Our starting design was a nanobody that sat across a largely helical face of a bacterial STAS/SEC14 domain-containing protein. Every structure and binding effect I describe was computed, and none was measured.

The target sequence: MVERIRFIKHAGRDILLLDFSNFNADDFFEAIDFAKDVIASQPEKSLLTLTDVTGARFDKYVTMELKEFASHNKPYVKAAAVVGVKGLKEVILNTIMLFSQRKFHAFDSIEDAKEWLTKN

The starting nanobody, numbered sequentially along its chain: QVQLQESGGGLVQPGGSLRLSCIASGRIDDRYSMGWFRQVPGKERTFVSGIMHRLGSTYYVNSVKGRFTISRDRAKNTVYLQMNSLKPEDTAVYYCAAKRSGSRARYWGQGTQVTVSS

The two are predicted to dock like this:
């Protein structure tokens, strides 16, 4: 993995990839702080985001940070997709959506997420 | 408790290069991410590039990607910004920033002027 936070191209459009795969809590805290700066550098209502949480481990402190992160990003994002949301992560995702007043769409694969993001 | 000192700014012609340095001192440890922001007169300070401490990932805003390189010397608590192929639109005061993971506080240097002009 070269970069965890990067733009990728799909169908002629830019998607901001947030690769949080296999993260522990310390990884989340570092990456969230960094990603806030990246996202705030973008025009409002400009971003298609794809967040990968495959194999990531959550605790309640990470969940609290993710709620705030989702709220911070709201003015910048047109559409948001997530992958790797299984089991308890689904409950966490619902909690994040309720708190932040944001909509995330969960997909089984990165490819499905990319297809959905670029059709909106 | 953390102090940042930038250096390496100056006047350079378009197409030229500069290397900025930022030395961190005080109560700094291995959990600080560091980066560079810049401010053009009359505008707010904007993110340029950063480097994650533990994960090692870097990011560059699109306008500098391929021309600027951020790096770190952990032994010297120093972060660098190598700026190549400089353009007049890169003219700004460049600020070093440091932030500890999970903290709300961000530390700033005093800034170093970069002027790209013929």
């Amino acid at each position: 993995m070269v970069e965890r936070i990067r733009f990728i191209k799909h169908a002629g459009r830019d998607i901001l990839l947030l690769d949080f795969s296999n993260f522990n809590a310390d990884d989340f805290f570092e990456a969230i702080d960094f990603a806030k700066d990246v996202i705030a550098s973008q025009p409002e209502k400009s971003l298609l985001t794809l967040t990968d949480v495959t194999g990531a481990r959550f605790d309640k402190y990470v969940t609290m940070e993710l709620k705030e992160f989702a709220s911070h990003n709201k003015p910048y994002v047109k559409a948001a997709a997530v992958v790797g949301v299984k089991g308890l992560k689904e409950v966490i995702l619902n909690t994040i959506m309720l708190f932040s007043q944001r909509k995330f769409h969960a997909f089984d694969s990165i490819e499905d997420a990319k297809e959905w993001l670029t059709k909106n | 408790q953390v102090q940042l000192q930038e250096s390496g700014g100056g006047l350079v012609q378009p197409g030229g290069s500069l290397r900025l340095s930022c030395i961190a001192s005080g109560r700094i440890d291995d959990r600080y991410s560091m980066g560079w922001f810049r401010q053009v007169p009359g505008k707010e300070r904007t993110f340029v590039s950063g480097i994650m401490h533990r994960l090692g990932s870097t990011y560059y805003v699109n306008s500098v990607k391929g021309r600027f390189t951020i790096s770190r010397d952990r032994a010297k608590n120093t972060v660098y910004l190598q700026m190549n192929s400089l353009k007049p639109e890169d003219t700004a005061v460049y600020y070093c920033a440091a932030k500890r993971s999970g903290s709300r506080a961000r530390y700033w240097g005093q800034g170093t002027q970069v002027t790209v002009s013929s």

CDR2 made much of the contact. Its Met52, Leu55 and Tyr59, with framework Phe47, lay against a mostly hydrophobic surface that included the target's Ile5, Phe23, Phe34 and Val38. The binder's backbone at positions 53 to 55 hydrogen-bonded to target Glu30, while Ser57 and Thr58 reached the target's N-terminal segment. Nearby, the binder's Arg31, Arg54, Lys99 and Arg106 formed salt bridges with target Asp26, Asp27, Asp33 and Asp37, respectively.

Each mutant was compared with its parent, the best design up to that point. Substitutions were always in the nanobody.

We began with alanine in place of Leu55 in CDR2, and predicted binding was greatly reduced. Leucine had rested against the target's Phe23 and Asp27 while its backbone bonded to Glu30. The mutant could not be placed reliably on the target, which suggested that a methyl group was too small to fill that space.

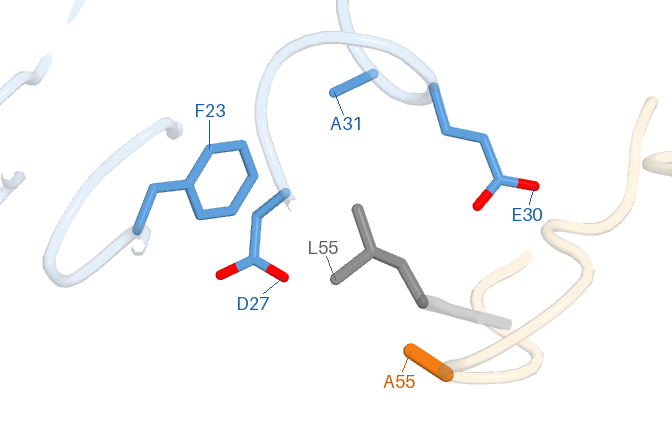
Alanine in place of Leu55 near target Phe23, Asp27, Glu30 and Ala31, with the old side chain gray, the new one orange and target residues blue. Here and below, any dashes link polar atoms that lie close in one sampled model; some don't hold up in repeat predictions, and the text doesn't count them.

The mutant with arginine in place of Tyr59, also in CDR2, was predicted to bind far worse. The tyrosine ring had covered the target's Phe34 and Val38, whereas the arginine mutant had no dependable binding position. A charged group was probably a poor partner for those nonpolar side chains.

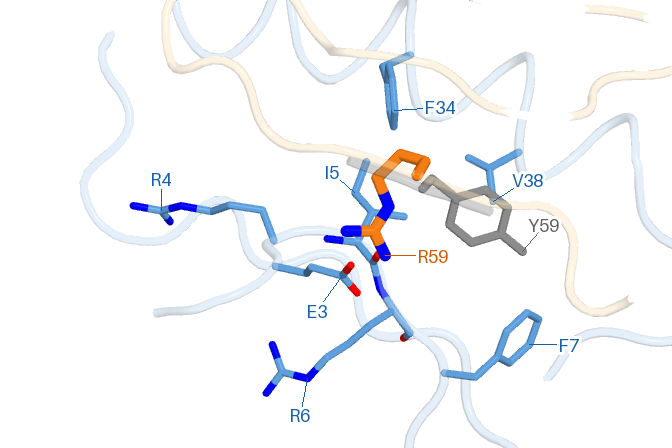
Arginine in place of Tyr59, laid onto the parent's pose, near target Ile5, Phe7, Phe34 and Val38.

With methionine in place of Leu55, the modelled grip neither tightened nor loosened. Methionine still met the target's Phe23 and Asp27, and it leaned against Glu30, though without the backbone hydrogen bond. Another long hydrophobic side chain could apparently do leucine's job, but we kept the parent.

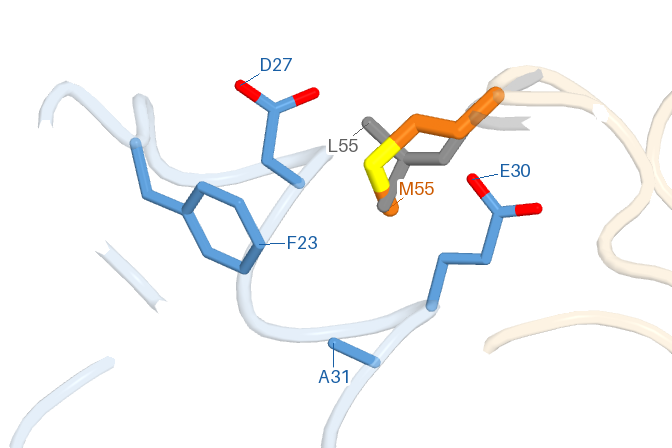
Methionine in place of Leu55, beside target Phe23, Asp27, Glu30 and Ala31.

Following the substitution of serine in place of Gly50 in CDR2, computed binding was reduced. Glycine had only grazed target Phe34, and serine pressed against it. Binder Arg54 gained a salt bridge to Glu30 and Tyr59 reached target Phe7, but Ser57 lost its hydrogen bond to the backbone of target Arg4. Even a small polar side chain here may have disturbed the seating of the loop.

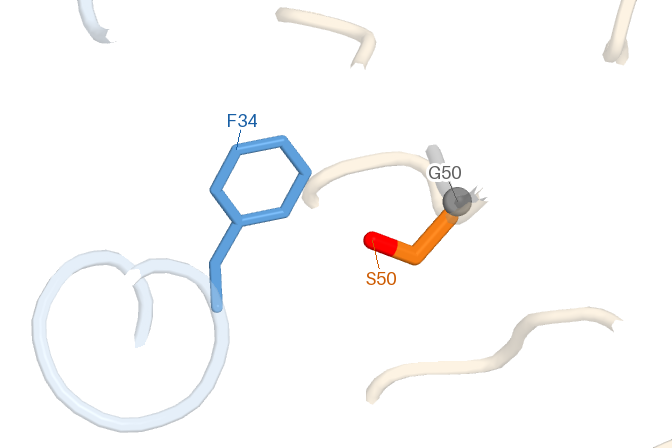
Serine in place of Gly50, beside target Phe34.

The mutant with arginine in place of Gly102, in CDR3, bound better in the prediction. Glycine had offered just a backbone hydrogen bond to target Asp33. Arginine kept that bond, lay along target Phe29 and formed a salt bridge with Glu65. Its long stem and charged tip seemed well matched to an aromatic ring with an acid beyond it. This mutant became the parent.

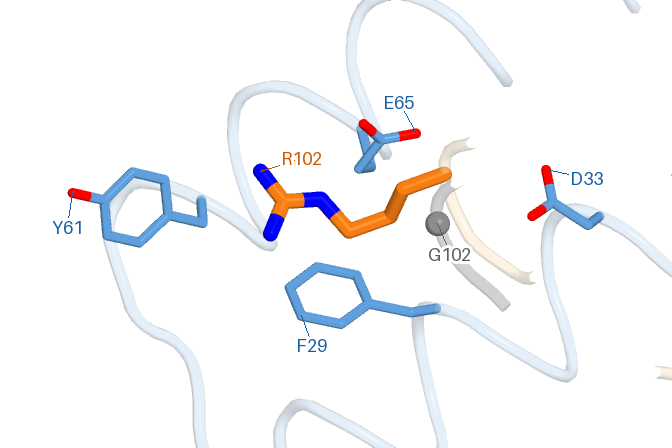
Arginine in place of Gly102, with target Phe29, Asp33, Tyr61 and Glu65.

The next mutant combined arginine in place of Gly50, valine in place of Leu55 and, in CDR3, glycine in place of Arg100. Its predicted grip loosened sharply, and no trustworthy complex emerged. In the parent, Gly50 and Arg100 had only brushed target Phe34 and Asp33, respectively, while Leu55 had sat against Phe23 and Asp27. Crowding at 50 or lost reach at 55 was plausible, but this mutant could not separate the causes.

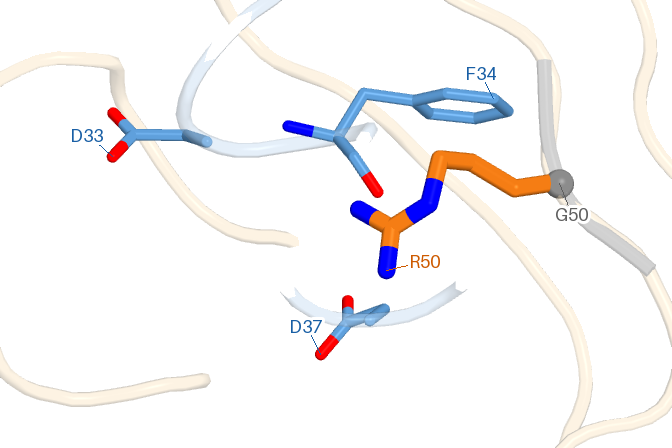
Arginine in place of Gly50, laid onto the parent's pose, near target Asp33, Phe34 and Asp37.

With glutamate alone in place of Gly50, predicted binding was reduced. The nanobody shifted, leaving the glutamate in faint contact with target Glu30. Binder Arg54 found the target's Asn22 and Asn24, Phe47 traded Val38 for Phe34, and Met52 lost both Ile5 and Phe34. As with serine, I inferred that there was little room for a side chain, and a negative charge on this acidic face probably did not help.

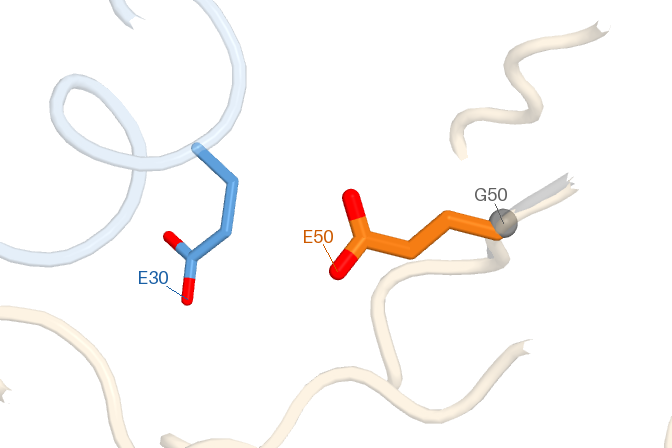
Glutamate in place of Gly50 near target Glu30, with the parent laid onto the new pose.

The mutant with leucine in place of Tyr59 was expected to bind worse. In this parent, tyrosine had spanned the target's Ile5, Phe7, Phe34 and Val38, and leucine retained all but Phe7. Other binder residues picked up contacts with Phe7 and Phe34, yet Leu55, Ser57 and Arg102 each lost a hydrogen bond to the target. Hydrophobicity alone seemed insufficient, and the broad ring may have helped hold the whole interface in register.

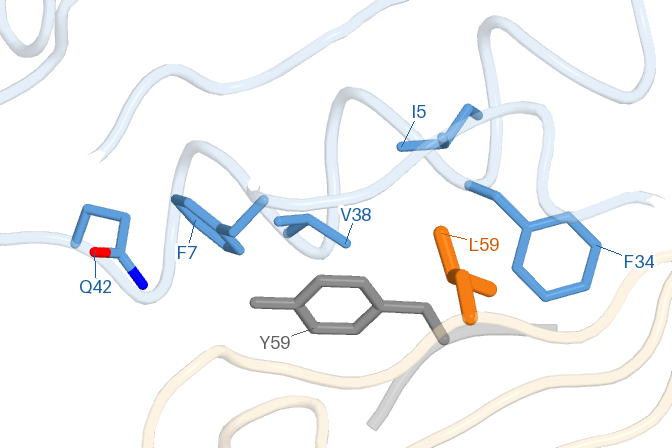
Leucine in place of Tyr59, among target Ile5, Phe7, Phe34, Val38 and Gln42.

With tyrosine in place of Arg102, the computed grip loosened. Tyrosine stayed against target Phe29 and made a hydrogen bond to Asp26, but it gave up the Glu65 salt bridge and the backbone bond to Asp33. Covering Phe29 apparently did not make up for those polar interactions.

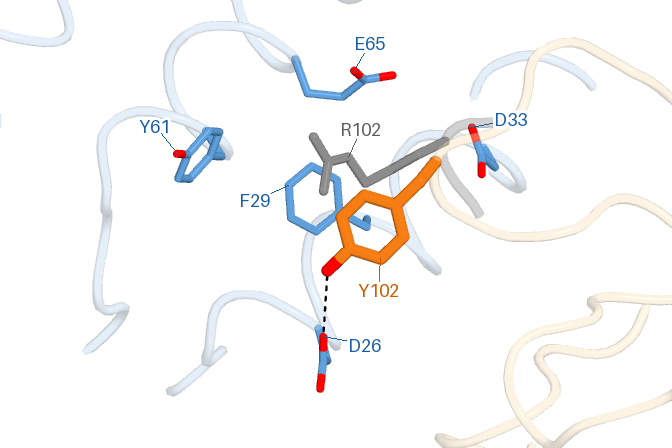
Tyrosine in place of Arg102, with target Asp26, Phe29, Asp33, Tyr61 and Glu65.

Following proline in place of Arg54 in CDR2, predicted binding fell steeply, and the binder's position became uncertain. Arginine had paired with target Asp27, rested on Glu30 and bonded to Glu30 through its backbone. Proline lacks both the charge and the backbone NH, and it restricts loop shape, so any of these could have mattered.

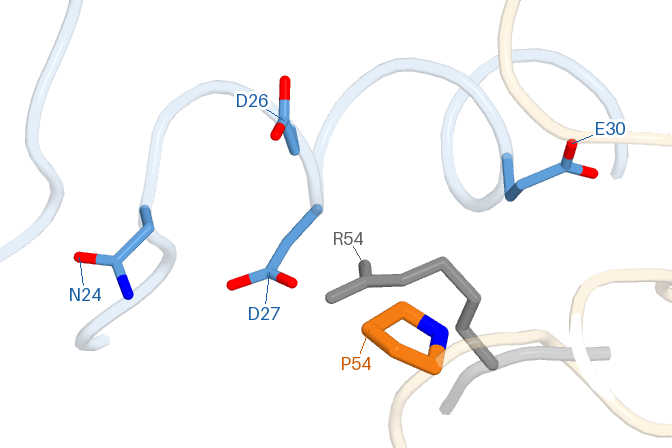
Proline in place of Arg54, near target Asn24, Asp26, Asp27 and Glu30.

The mutant with isoleucine in place of Leu55 bound about equally in the model. It preserved the contacts with target Phe23 and Asp27 and the backbone bond to Glu30. Moving the branch seemed harmless when size and hydrophobicity were retained. Leucine stayed in the parent.

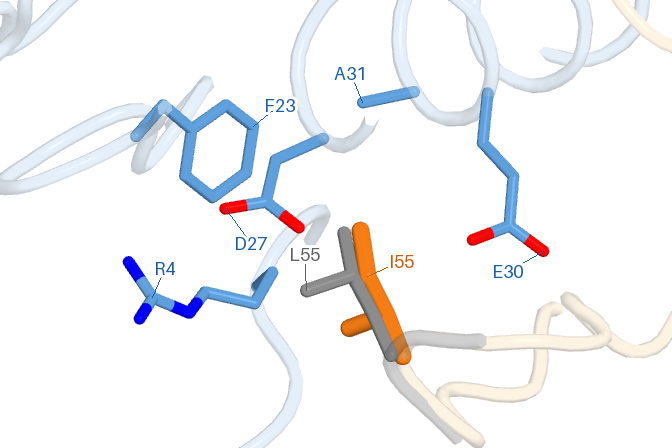
Isoleucine in place of Leu55, with target Phe23, Asp27, Glu30 and Ala31.

With lysine in place of Met52 in CDR2, the predicted grip loosened greatly. Methionine had nestled among the target's Ile5, Glu30, Ala31 and Phe34, and the lysine mutant found no convincing way to dock. The two side chains are similar in length, so the likely cost was burying a charge in a mostly nonpolar hollow, even with Glu30 nearby.

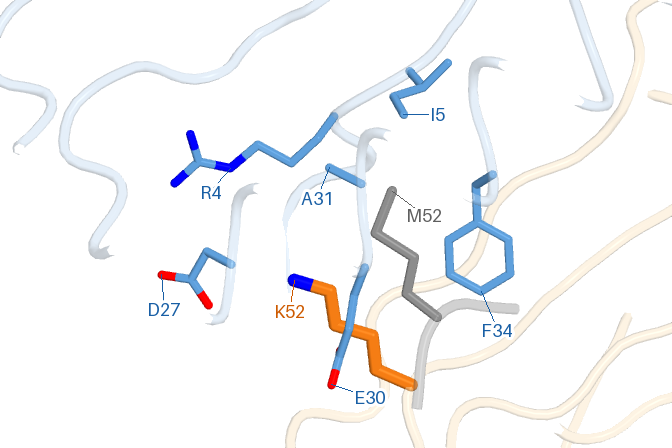
Lysine in place of Met52, near target Ile5, Glu30, Ala31 and Phe34.

Following tryptophan in place of His53 in CDR2, computed binding was enhanced. Both residues met the target through a backbone hydrogen bond to Glu30, and the neighbouring Arg54 now added a salt bridge to that glutamate. The larger ring may have steadied the loop, but its own contacts did not explain the gain. We carried tryptophan forward.

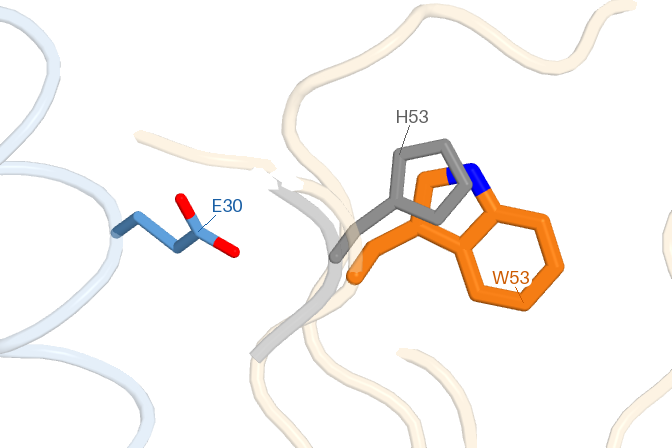
Tryptophan in place of His53, beside target Glu30.

Then came threonine in place of Ile28 and threonine in place of Ser33, both in CDR1, together with phenylalanine in place of Ser101 in CDR3. This mutant was predicted to bind better. Position 28 had no lasting target contact before or after. Both serines had merely skimmed the surface, whereas the binder's Thr33 now rested on target Glu30, and Phe101 covered Asp26, Phe29 and Glu30. Binder Ser57 also gained a hydrogen bond to target Glu3. Fuller coverage of the helix was a plausible reason, though no substitution was tested alone. All three passed into the new parent.

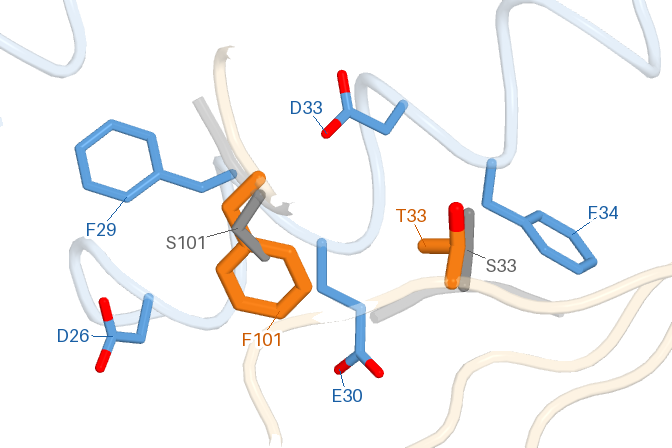
Phenylalanine in place of Ser101 and threonine in place of Ser33, with target Asp26, Phe29, Glu30, Asp33 and Phe34.

With glycine in place of Ala105 in CDR3, the modelled grip was essentially unchanged. Neither residue made sustained contact with the target, which probably explained the tolerance. Elsewhere, binder Thr33 exchanged its packing against Glu30 for a hydrogen bond to that residue's backbone, and Arg54 lost a bond to the backbone of target Asp26. We kept alanine.

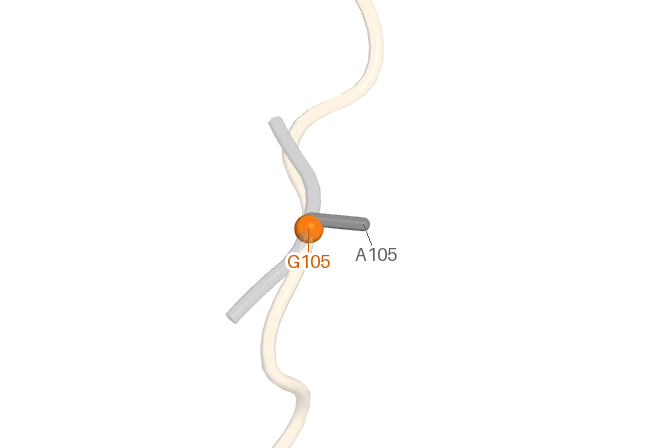
Glycine in place of Ala105, with no target residue close enough to be drawn.

Following valine in place of Leu55, this time alone, predicted binding was greatly reduced. Valine lost leucine's hold on target Phe23 and Asp27 and the backbone bond to Glu30, only glancing off Met1 and Glu30. Binder Met52 also came away from Ile5, and Arg54 from Asp26. Since isoleucine and methionine had been tolerated and alanine had not, reach seemed to be the requirement.

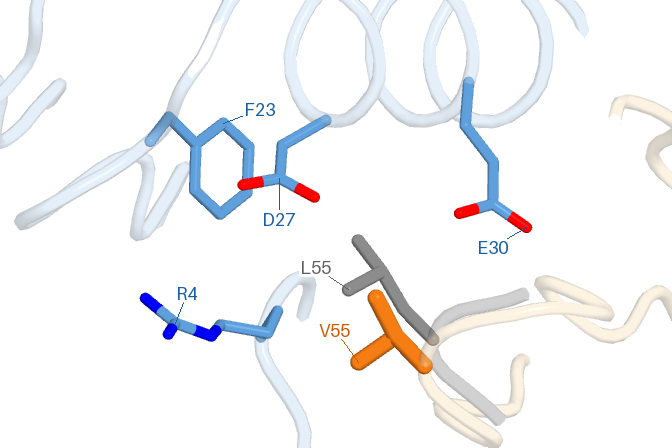
Valine in place of Leu55, near target Arg4, Phe23, Asp27 and Glu30.

The mutant with isoleucine in place of Leu55, aspartate in place of Tyr59 and histidine in place of Lys99 in CDR3 was predicted to bind far worse. It had no reliable placement. In the parent, Leu55 had held its usual contacts, Tyr59 had covered target Phe7, Phe34 and Val38 and bonded to Gln42, and Lys99 had sat near the like charge of target Lys36. Isoleucine had been tolerated in an earlier parent, so I suspected the aspartate on the hydrophobic patch, although neither it nor the histidine was tested alone.

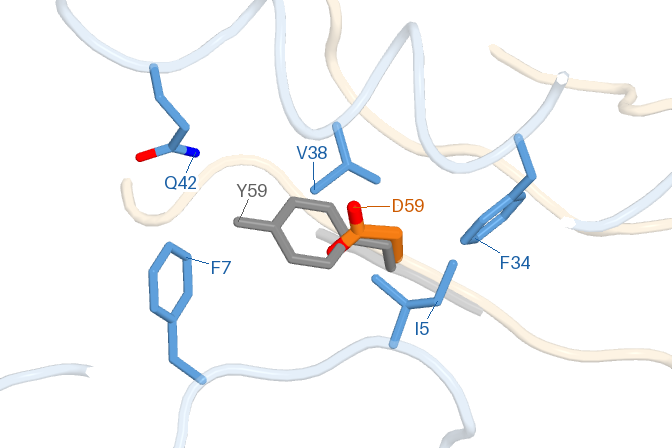
Aspartate in place of Tyr59, laid onto the parent's pose, near target Ile5, Phe7, Phe34, Val38 and Gln42.

The best design overall therefore carried Thr28, Thr33, Trp53, Phe101 and Arg102. It was predicted to bind far better than the start, with a confidently modelled interface.

Its sequence: QVQLQESGGGLVQPGGSLRLSCIASGRTDDRYTMGWFRQVPGKERTFVSGIMWRLGSTYYVNSVKGRFTISRDRAKNTVYLQMNSLKPEDTAVYYCAAKRFRSRARYWGQGTQVTVSS

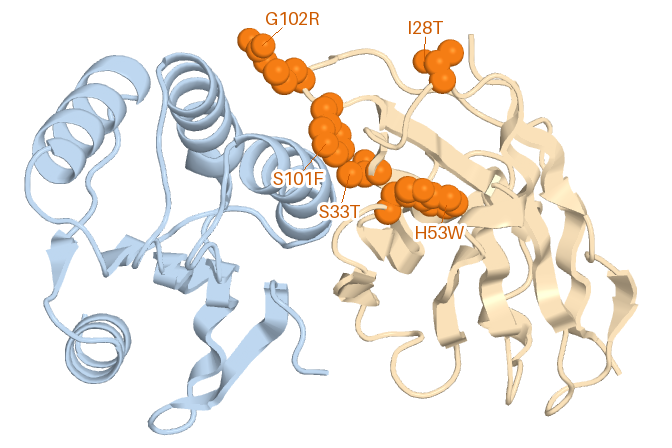
The whole final complex, with the target pale blue, the binder pale orange and the side chains that differ from the start as orange spheres.

So what did this target want? The predictions favored a hydrophobic core in CDR2: methionine at 52 against target Ile5, Ala31 and Phe34, a nonpolar side chain at 55 long enough to reach Phe23, and tyrosine at 59 over Phe7, Phe34 and Val38. They favored glycine at 50, tryptophan at 53 and a loop backbone able to bond to target Glu30.

Around that core, they favored positive charges facing the target's acids, notably Arg54 toward Asp27 and Glu30, and Arg102 across Phe29 to Glu65. Binder Arg31 and Arg106 also formed salt bridges in the final design but were never varied, and Thr33 and Phe101 were supported only as a group with Thr28. The things to avoid, by these predictions, were charges at 52 or 59, loss of the ring at 59, short side chains at 55, added bulk at 50 and proline at 54.